# Designing a minibinder for an SprT family metalloprotease

This site confronts a binder with mixed chemistry. Arginines lie among leucines, valines and prolines, many of them in loops, and covering the nonpolar groups risks cutting the charged ones off from water. The target is an SprT family zinc-dependent metalloprotease from the Terrabacteria group, possibly a single domain of it, and the binder is a 67-residue miniprotein with three helices. All structures and binding outcomes here come from computational prediction, not from measurement.

Target sequence: MAELKARAEVFNRQLFGGKLPLANVTFLPSAGVRQLGSVRTDAAKSAFVMRIARLLDGPAGDRPVDGSRFNLRDEVLVHELVHVEQFISAPDESPHGPWFRERMRSIGARPRACPTVQLEVRGKWLYRCPAGHEVTRLRRYGRRRVSCRRCDPRAYNPRHRLQLVGEITSAGGAE

Starting binder: QDDDGYSFEYLLAFLLENFTPEEKKEIAKSMREMLEAMEEEAEDEEEDEEQLDDLEEMLMQLEKSAQ

Folding the sequences together gives this model.
């Protein structure tokens, strides 16, 4: 996290005139890949929590982004920093509207990101509770204690523990 | 309703479109190592489990493309 904050401070000076309140930004690593970056703030726009995907510290983050002066790592970081600026200077603008797009363009980044590839799924793990309810997962549960939320939605309940049944192989997606 | 634009789908498309099969294998290896480290650090929270699940799916798609 110190490296992320230090990099953000460099960009603040170079691209934002030093005006972003980075002392009020909490930088957190993100464990997943659901979103590469995000930032949220309070109602007063006085404190910010920014999350950046840890994957970007690896080789994927070093690849240049087509149409941008940045690699993916820096592209995601400046994207979130523009949102911090937007929360402060243009809070009524749509998150990815004309203001945001023009700002990204002005710093040499992409105004929009558009995926073009369809996703495919190879296989899944099947779990079942004592009542027969089934859950499929792409990744096996490790040491985590998990139970059927249909049987007891409130908290982990060992009477309804999910047990691994086996792997479901995707034979061309037909099941 | 509006995501930040750098979503799971964006990352996967970026990986599939911008790397050779050999590079994809190297990235998948790095991602596998990261997945293992994150498993050791994971808290007992559903959101953490969903993030690890999404990473595993991305790995599977990337490895398939690298073949």
């Amino acid at each position: 996290m110190a490296e992320l904050k230090a990099r953000a401070e460099v960009f603040n000076r170079q691209l934002f005139g030093g005006k972003l309140p980075l002392a009020n930004v909490t930088f957190l690593p993100s464990a997943g890949v659901r979103q590469l970056g995000s930032v949220r703030t309070d109602a007063a726009k006085s404190a910010f929590v920014m999350r950046i995907a840890r994957l970007l510290d690896g080789p994927a983050g070093d690849r240049p982004v087509d149409g941008s002066r940045f690699n993916l790592r820096d592209e995601v970081l400046v994207h979130e920093l523009v949102h911090v600026e937007q929360f402060i200077s243009a809070p009524d603008e749509s998150p990815h509207g004309p203001w945001f797009r023009e700002r990204m363009r002005s710093i040499g980044a992409r105004p929009r990101a558009c995926p073009t590839v369809q996703l495919e799924v190879r296989g899944k793990w099947l779990y079942r509770c004592p009542a027969g309810h089934e859950v499929t997962r792409l990744r096996r549960y490790g040491r985590r204690r998990v139970s059927c939320r249909r049987c007891d939605p409130r908290a982990y309940n060992p009477r309804h523990r999910l047990q691994l049944v086996g792997e479901i192989t995707s034979a061309g997606g037909a099941e | 309703q509006d995501d930040d634009g750098y979503s799971f789908e964006y990352l996967l498309a970026f990986l599939l479109e911008n790397f050779t099969p050999e590079e994809k294998k190297e990235i998948a290896k790095s991602m596998r190592e990261m997945l293992e480290a994150m498993e050791e650090e994971a808290e007992d929270e559903e959101e953490d489990e969903e993030q690890l699940d999404d990473l595993e799916e991305m790995l599977m798609q990337l490895e398939k493309s690298a073949q």

Each step makes one or more swaps in the running best and is compared with it. Swapped residues always belong to the binder.

## The N-terminal loop and first helix

Step 1 swaps Gly5 to Glu in the N-terminal loop and Ile27 to Val in helix 2. The variant is predicted to bind more tightly and becomes the running best. The model cannot place the starting binder reliably, but it can place this one. Val27 grazes the target's Pro59 and Ala60, while Glu5 sits near the target's Glu80, a like charge. These contacts do not explain the gain, and neither swap can be credited alone.

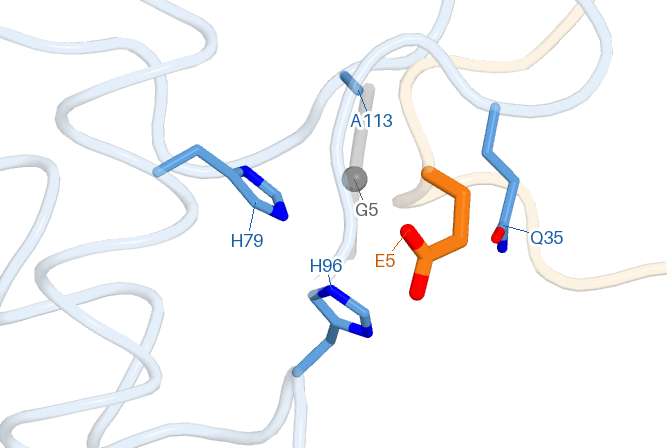
Gly5 to Glu near target Gln35, His79, His96 and Ala113, with the old side chain gray, the new one orange and target residues blue. These views use one predicted model apiece and draw its polar contacts as dashes; a bond that most other predictions lack is treated as absent in the text.

In step 2, Glu5 to Ile and Phe8 to Trp are together predicted to diminish binding sharply, and both are dropped. Phe8, in helix 1, lies against the target's Val33, Arg34 and Arg139, and forms backbone hydrogen bonds with the first two. The variant has no dependable binding mode. A bulkier ring may disturb that backbone pairing, though Ile5 could also be responsible.

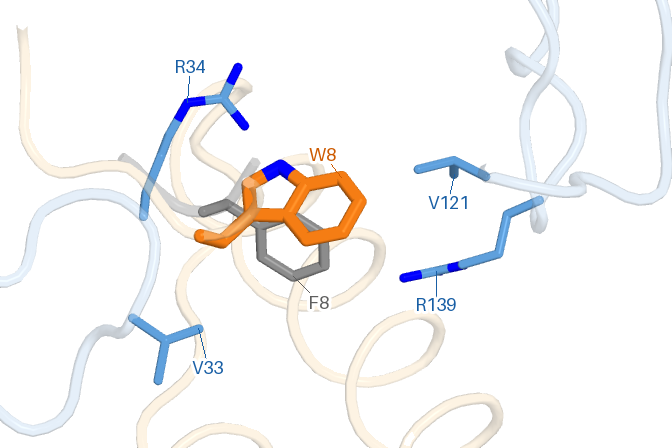
Phe8 to Trp, with target Val33, Arg34, Val121 and Arg139.

Step 3 combines Phe8 to Val with Lys64 to Pro in helix 3, and is predicted to bind more weakly. Its placement is uncertain, and the running best stands. Valine offers less surface than the phenyl ring. Proline cannot make Lys64's salt bridge to the target's Glu167 and tends to break helices, so either swap could account for the loss.

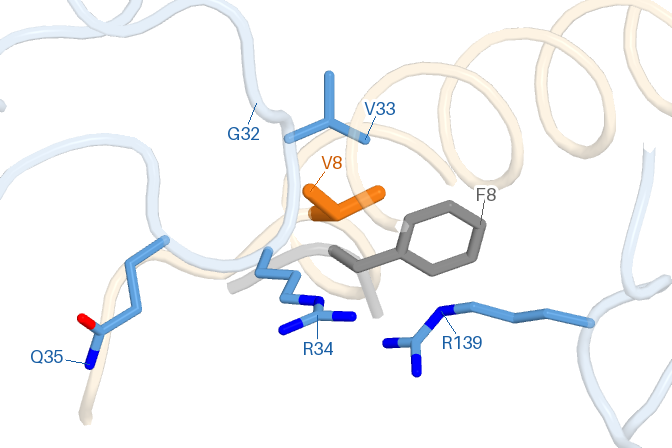
Phe8 to Val, overlaid on the earlier complex, near target Val33, Arg34 and Arg139.

Step 4 changes only Asp4 to Phe, which is predicted to diminish binding greatly and is not kept. Asp4, in the loop, rests against the target's His96 and Arg112 and forms a salt bridge with the arginine. With phenylalanine, no clear complex emerges. The likely reason is that a large neutral ring fits poorly where a small acid met a positive charge.

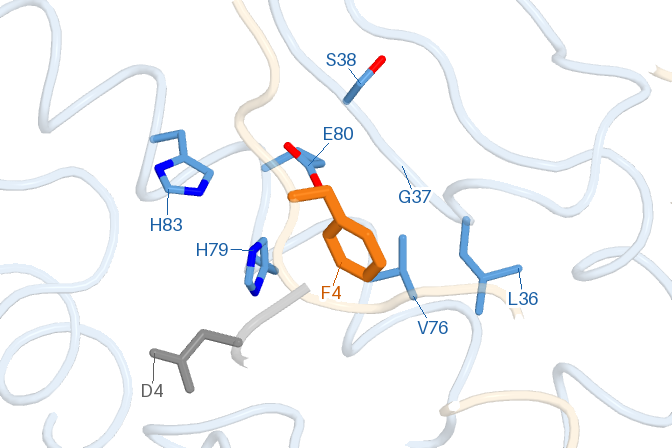
Asp4 to Phe, overlaid on the earlier complex, near target His79, Glu80 and His83.

## Contacts along the three helices

Step 5 swaps Glu23 to His in helix 2 and Asp53 to Glu in helix 3. This design is predicted to bind much more weakly and is set aside. Glu23 forms a salt bridge with the target's Arg63, while Asp53 touches Gly142 and hydrogen-bonds to the backbone of Arg143. The variant cannot be placed with confidence. Histidine gives up the negative charge, and the longer Glu53 may miss the backbone partner.

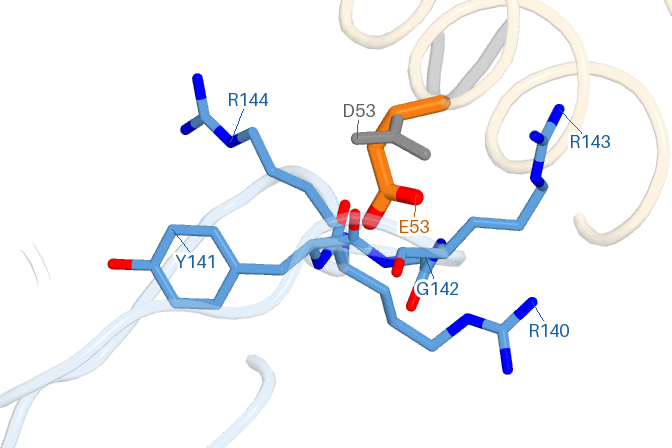
Asp53 to Glu, overlaid on the earlier complex, beside target Arg140 through Arg144.

Tyr10 to Glu and Leu11 to Ala make up step 6, for which predicted binding is far weaker. Tyr10 covers the target's Ala113, Cys114 and Pro115, and Leu11 meets Val33, Leu36 and Leu55. Putting a charge and a methyl group there probably strips helix 1 of much of its nonpolar contact. No reliable placement remains, and both original residues stay.

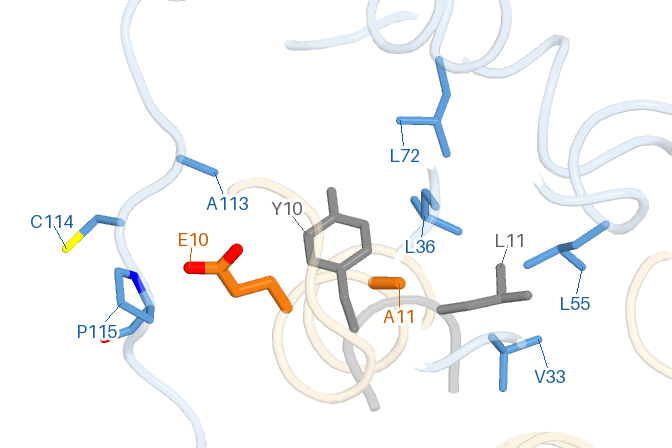
Tyr10 to Glu and Leu11 to Ala, with target Val33, Leu36, Leu55 and Ala113 through Pro115.

Step 7, Glu41 to Gln in helix 2 with Glu46 to Tyr in helix 3, is predicted to diminish binding and is discarded. Neither residue at 41 makes a lasting contact. Glu46 only brushes the target's Arg144, whereas Tyr46 hydrogen-bonds to Ser147 and leans on Arg149. The binder shifts, however, and although Glu49 gains a salt bridge to the target's Arg144, Phe8 and Glu9 both lose its Arg139. The new contacts apparently do not repay the old.

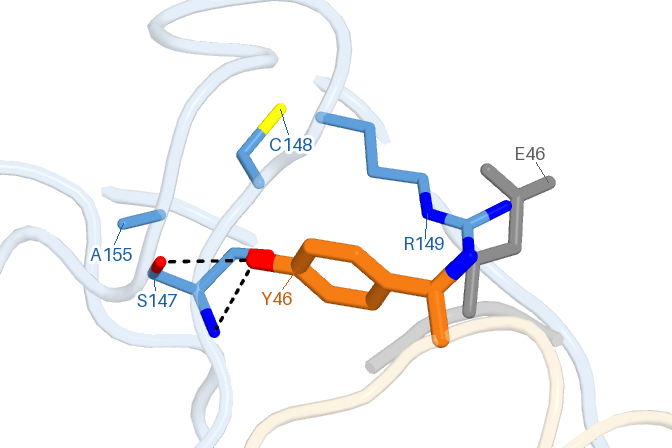
Glu46 to Tyr, with the old binder overlaid on the new complex, near target Ser147 and Arg149.

Step 8 tries Met34 to Leu in helix 2 and Gln51 to Leu in helix 3. The pair is predicted to bind more weakly, so the running best is unchanged. Met34 lies against the target's Arg54 and Leu55, and Gln51 against Gly32. The variant's position is unresolved. Branched leucine may lack methionine's flexible reach, or may suit the target's loop backbone less well than a polar amide.

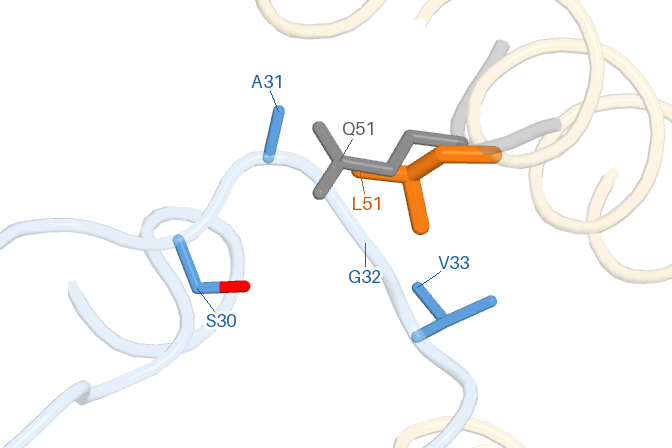
Gln51 to Leu, overlaid on the earlier complex, beside target Ser30 through Val33.

With Asp53 to Glu and Glu57 to Leu, both in helix 3, step 9 is predicted to bind about as tightly as the running best, which is retained. Glu57 hydrogen-bonds to the target's Trp125 and forms a salt bridge with Arg140, while Leu57 instead touches Val121 and Leu138. Glu53 leaves the target's Gly142 and Arg143 for a salt bridge with Arg137 and hydrogen bonds to the backbone of Leu138 and Arg139. Phe8 and Glu9 lose the target's Arg139, which pairs with the binder's Glu39. Gains and losses seem to cancel.

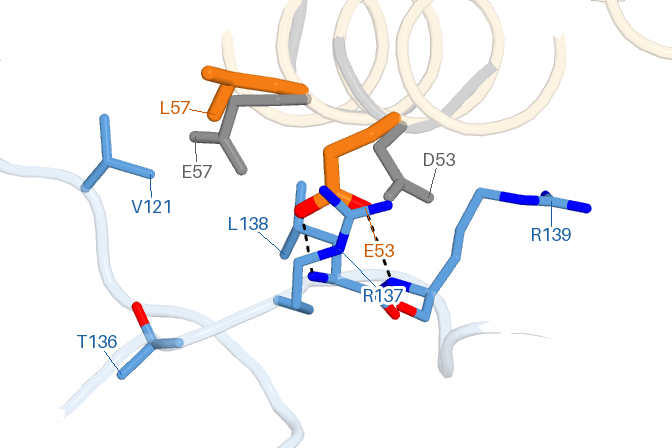
Asp53 to Glu and Glu57 to Leu, with the old binder overlaid on the new complex, near target Val121 and Arg137 through Arg139.

## The N-terminal segment and the target's Arg139 region

Step 10 swaps Asp3 to Gln, Leu12 to Lys, Leu16 to Met and Glu46 to Ala. Together they are predicted to diminish binding, and none is kept. Asp3's backbone hydrogen bond to the target's Cys114 gives way to a glancing contact. Positions 12 and 16 lose their light touch on the target's Leu119, while Ala46 still skims Arg144. The binder moves, again separating Phe8 and Glu9 from the target's Arg139, which may contribute to the loss.

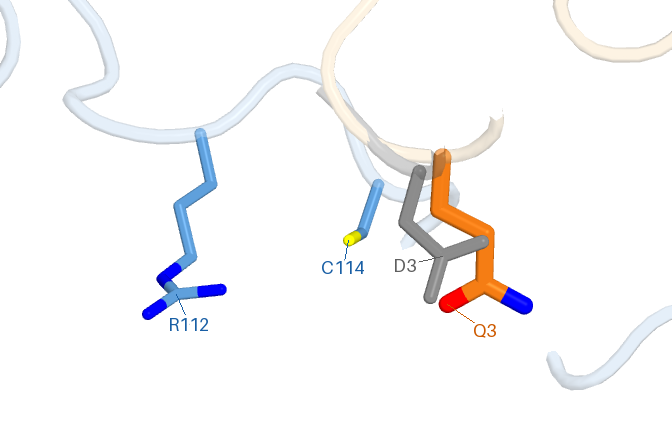
Asp3 to Gln, with target Arg112 and Cys114.

Step 11 is the single swap Tyr6 to Met, predicted to bind far more weakly and not adopted. Tyr6, in the loop, pairs its backbone with the target's Leu36 and nestles among Leu36, Glu75, Val76, His79 and Ala113. It also hydrogen-bonds to Glu75. With methionine, the model finds no convincing complex. Nonpolar bulk alone seems insufficient where tyrosine supplies both a flat ring and a hydroxyl.

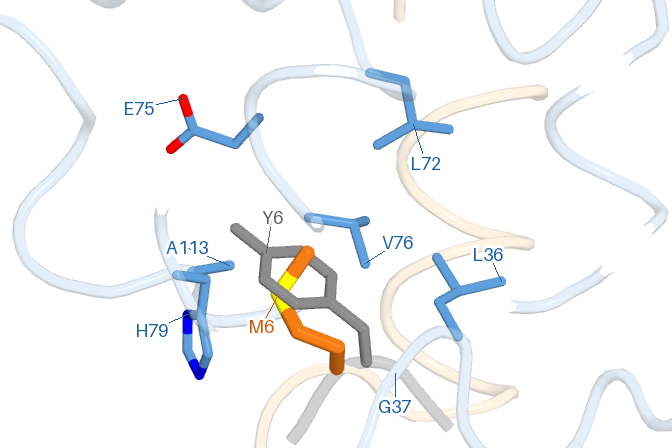
Tyr6 to Met among target Leu36, Glu75, Val76, His79 and Ala113.

Swapping Ser7 to Gly and Glu9 to Lys in step 12 is predicted to diminish binding severely, and the running best holds. Ser7 makes only faint contact with the target's Val33 through Gln35, while Glu9 touches Leu138 and forms a salt bridge with Arg139. The variant has no well-defined placement. Lysine would plausibly repel that arginine, and glycine may loosen the entry to helix 1.

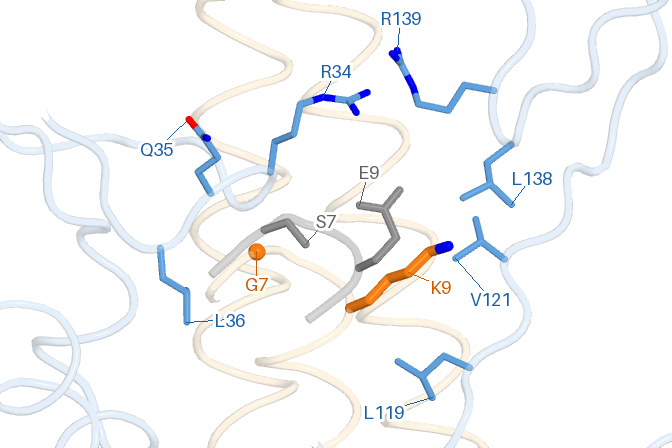
Glu9 to Lys and Ser7 to Gly, with target Arg34, Gln35, Leu138 and Arg139.

Step 13 makes Glu57 to Leu by itself. It is predicted to bind more weakly, so Glu57 stays. Leucine again trades polar bonds with the target's Trp125 and Arg140 for contact with Val121 and Leu138. The binder shifts, and Phe8 and Glu9 lose the target's Arg139. The comparison with step 9 suggests that Glu53 compensated for Leu57 there, and it casts more suspicion on His23 in step 5.

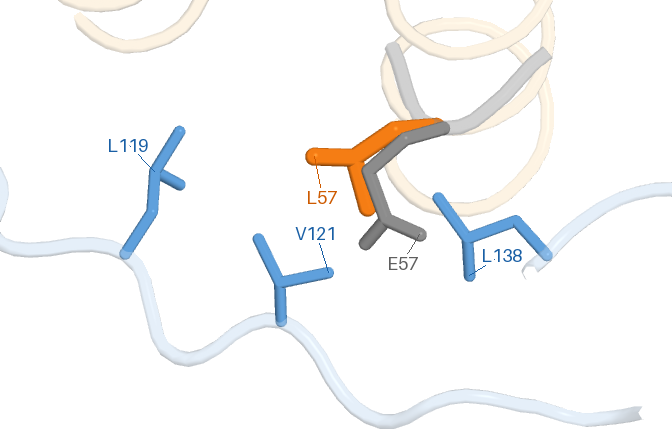
Glu57 to Leu, with the old binder overlaid on the new complex, near target Leu119, Val121 and Leu138.

## The target's Arg54 to Arg63 stretch and the binder's N-terminus

In step 14, Ser30 to Tyr in helix 2 is predicted to boost binding greatly, and the variant becomes the running best. Serine scarcely reaches the target's Gly58 and Pro59. Tyrosine spreads across Leu55, Asp57, Gly58 and Pro59 and hydrogen-bonds to the backbone of Arg54. Its ring probably covers surface that the short side chain left open.

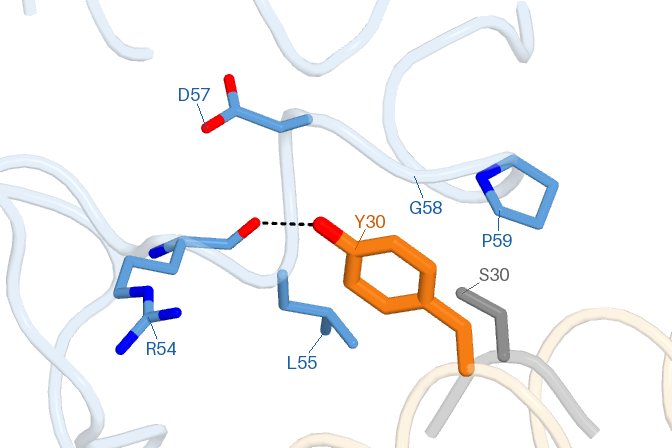
Ser30 to Tyr, with target Arg54, Leu55, Asp57, Gly58 and Pro59.

Step 15 brings Asp3 to Val, Asp4 to Ile, Ser7 to Gln and Tyr30 to Asn. The result is predicted to bind much more weakly and is dropped. Asp3 pairs its backbone with the target's Cys114, Asp4 bridges to Arg112, and Ser7 has little contact. The variant cannot be positioned reliably. Losing Asp4's charge and Tyr30's ring would fit steps 4 and 14, but the effects cannot be separated.

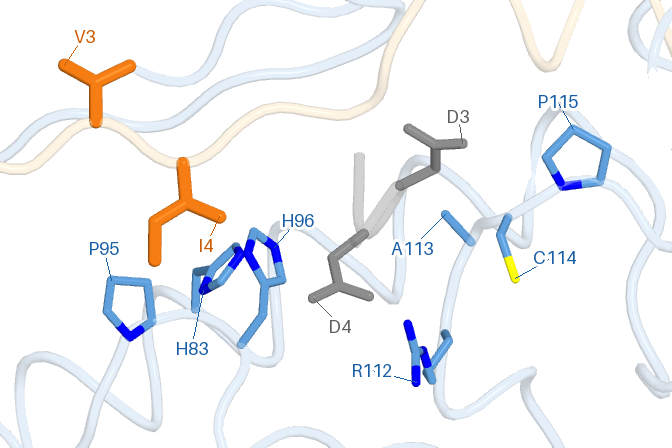
Asp4 to Ile and Asp3 to Val, overlaid on the earlier complex, near target His96, Arg112 and Cys114.

Step 16 swaps Phe14 to His, Phe19 to Tyr, Ala37 to Glu and Gln51 to Asn. This design is predicted to bind more tightly and takes over as the running best. His14 keeps its predecessor's contacts with the target's Arg63 and Leu72. Tyr19, in the loop after helix 1, adds hydrogen bonds to the backbone of the target's Pro59, Ala60 and Arg63. Glu37 forms a salt bridge with the target's Arg54, where alanine had no steady partner, and Asn51 touches Ala31 as well as Gly32. The added polar bonds may outweigh Leu11's lost contacts with the target's Val33 and Leu55, though no single swap can take the credit.

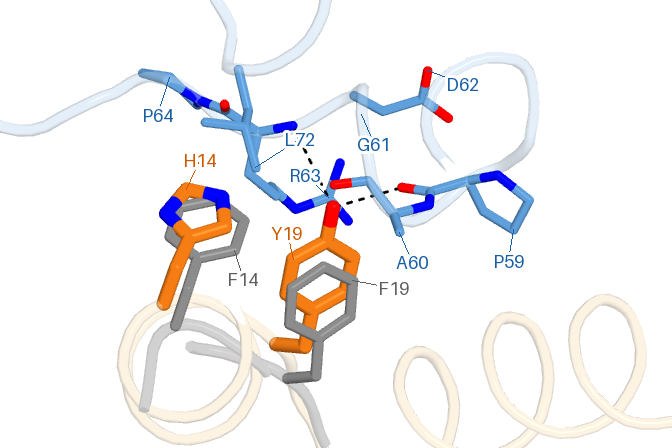
Phe19 to Tyr and Phe14 to His, with target Pro59, Ala60, Arg63 and Leu72.

Asp3 to His, Glu23 to Lys, Glu41 to Asp and Leu55 to Val, in step 17, are predicted to diminish binding steeply, and none is carried forward. In the running best, Asp3 hydrogen-bonds to the target's Gln35 and His96, and Glu23 pairs with Arg63. The binder's Glu41 and Leu55 are peripheral. The variant yields no trustworthy complex. Reversing the charge beside Arg63 is a plausible cause, consistent with step 5, but it is not isolated.

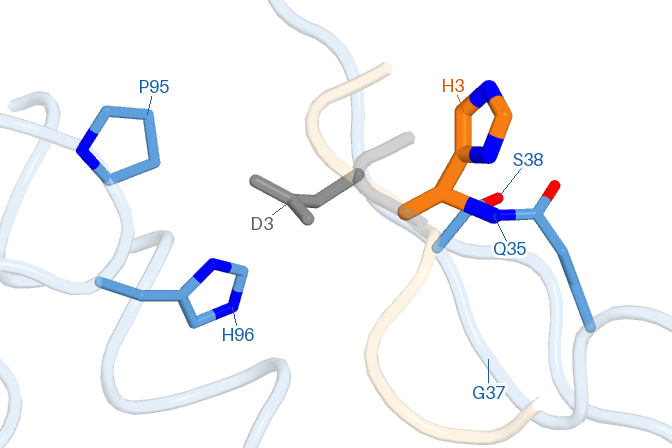
Asp3 to His, near target Gln35, Pro95 and His96.

## The complete interface

The overall best is the design from step 16, which carries Glu5, His14, Tyr19, Val27, Tyr30, Glu37 and Asn51. It is predicted to bind far more tightly than the starting binder, and its interface is modelled with confidence.

Final binder: QDDDEYSFEYLLAHLLENYTPEEKKEVAKYMREMLEEMEEEAEDEEEDEENLDDLEEMLMQLEKSAQ

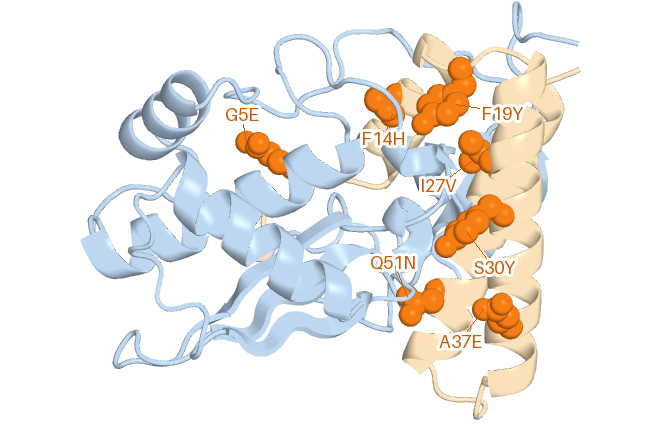
The final complex, with the target pale blue, the binder pale orange and side chains that differ from the start as orange spheres.

The predictions favor aromatic side chains on the target's nonpolar patches, especially where a hydroxyl can also find a partner. The clearest cases are Tyr6, beside the target's Leu36, Glu75 and His79, and Tyr30, over its Leu55, Gly58 and Pro59. Phe8, Tyr10, Leu11, Tyr19 and Met34 extend this coverage, though they were only changed alongside other residues.

Around these, the predictions favor acids facing the target's arginines: Glu9 at Arg139, Glu23 at Arg63, Glu37 at Arg54, Glu49 at Arg143, and Glu50 and Asp54 at Arg34. Single swaps also support keeping Glu57, which hydrogen-bonds to the target's Trp125, and Asp4, although its salt bridge is absent from the final model.

The predictions disfavor replacing these acids with nonpolar or positive side chains, giving up the rings at positions 6 and 30, and gaining peripheral contacts at the cost of pulling Phe8 and Glu9 away from the target's Arg139.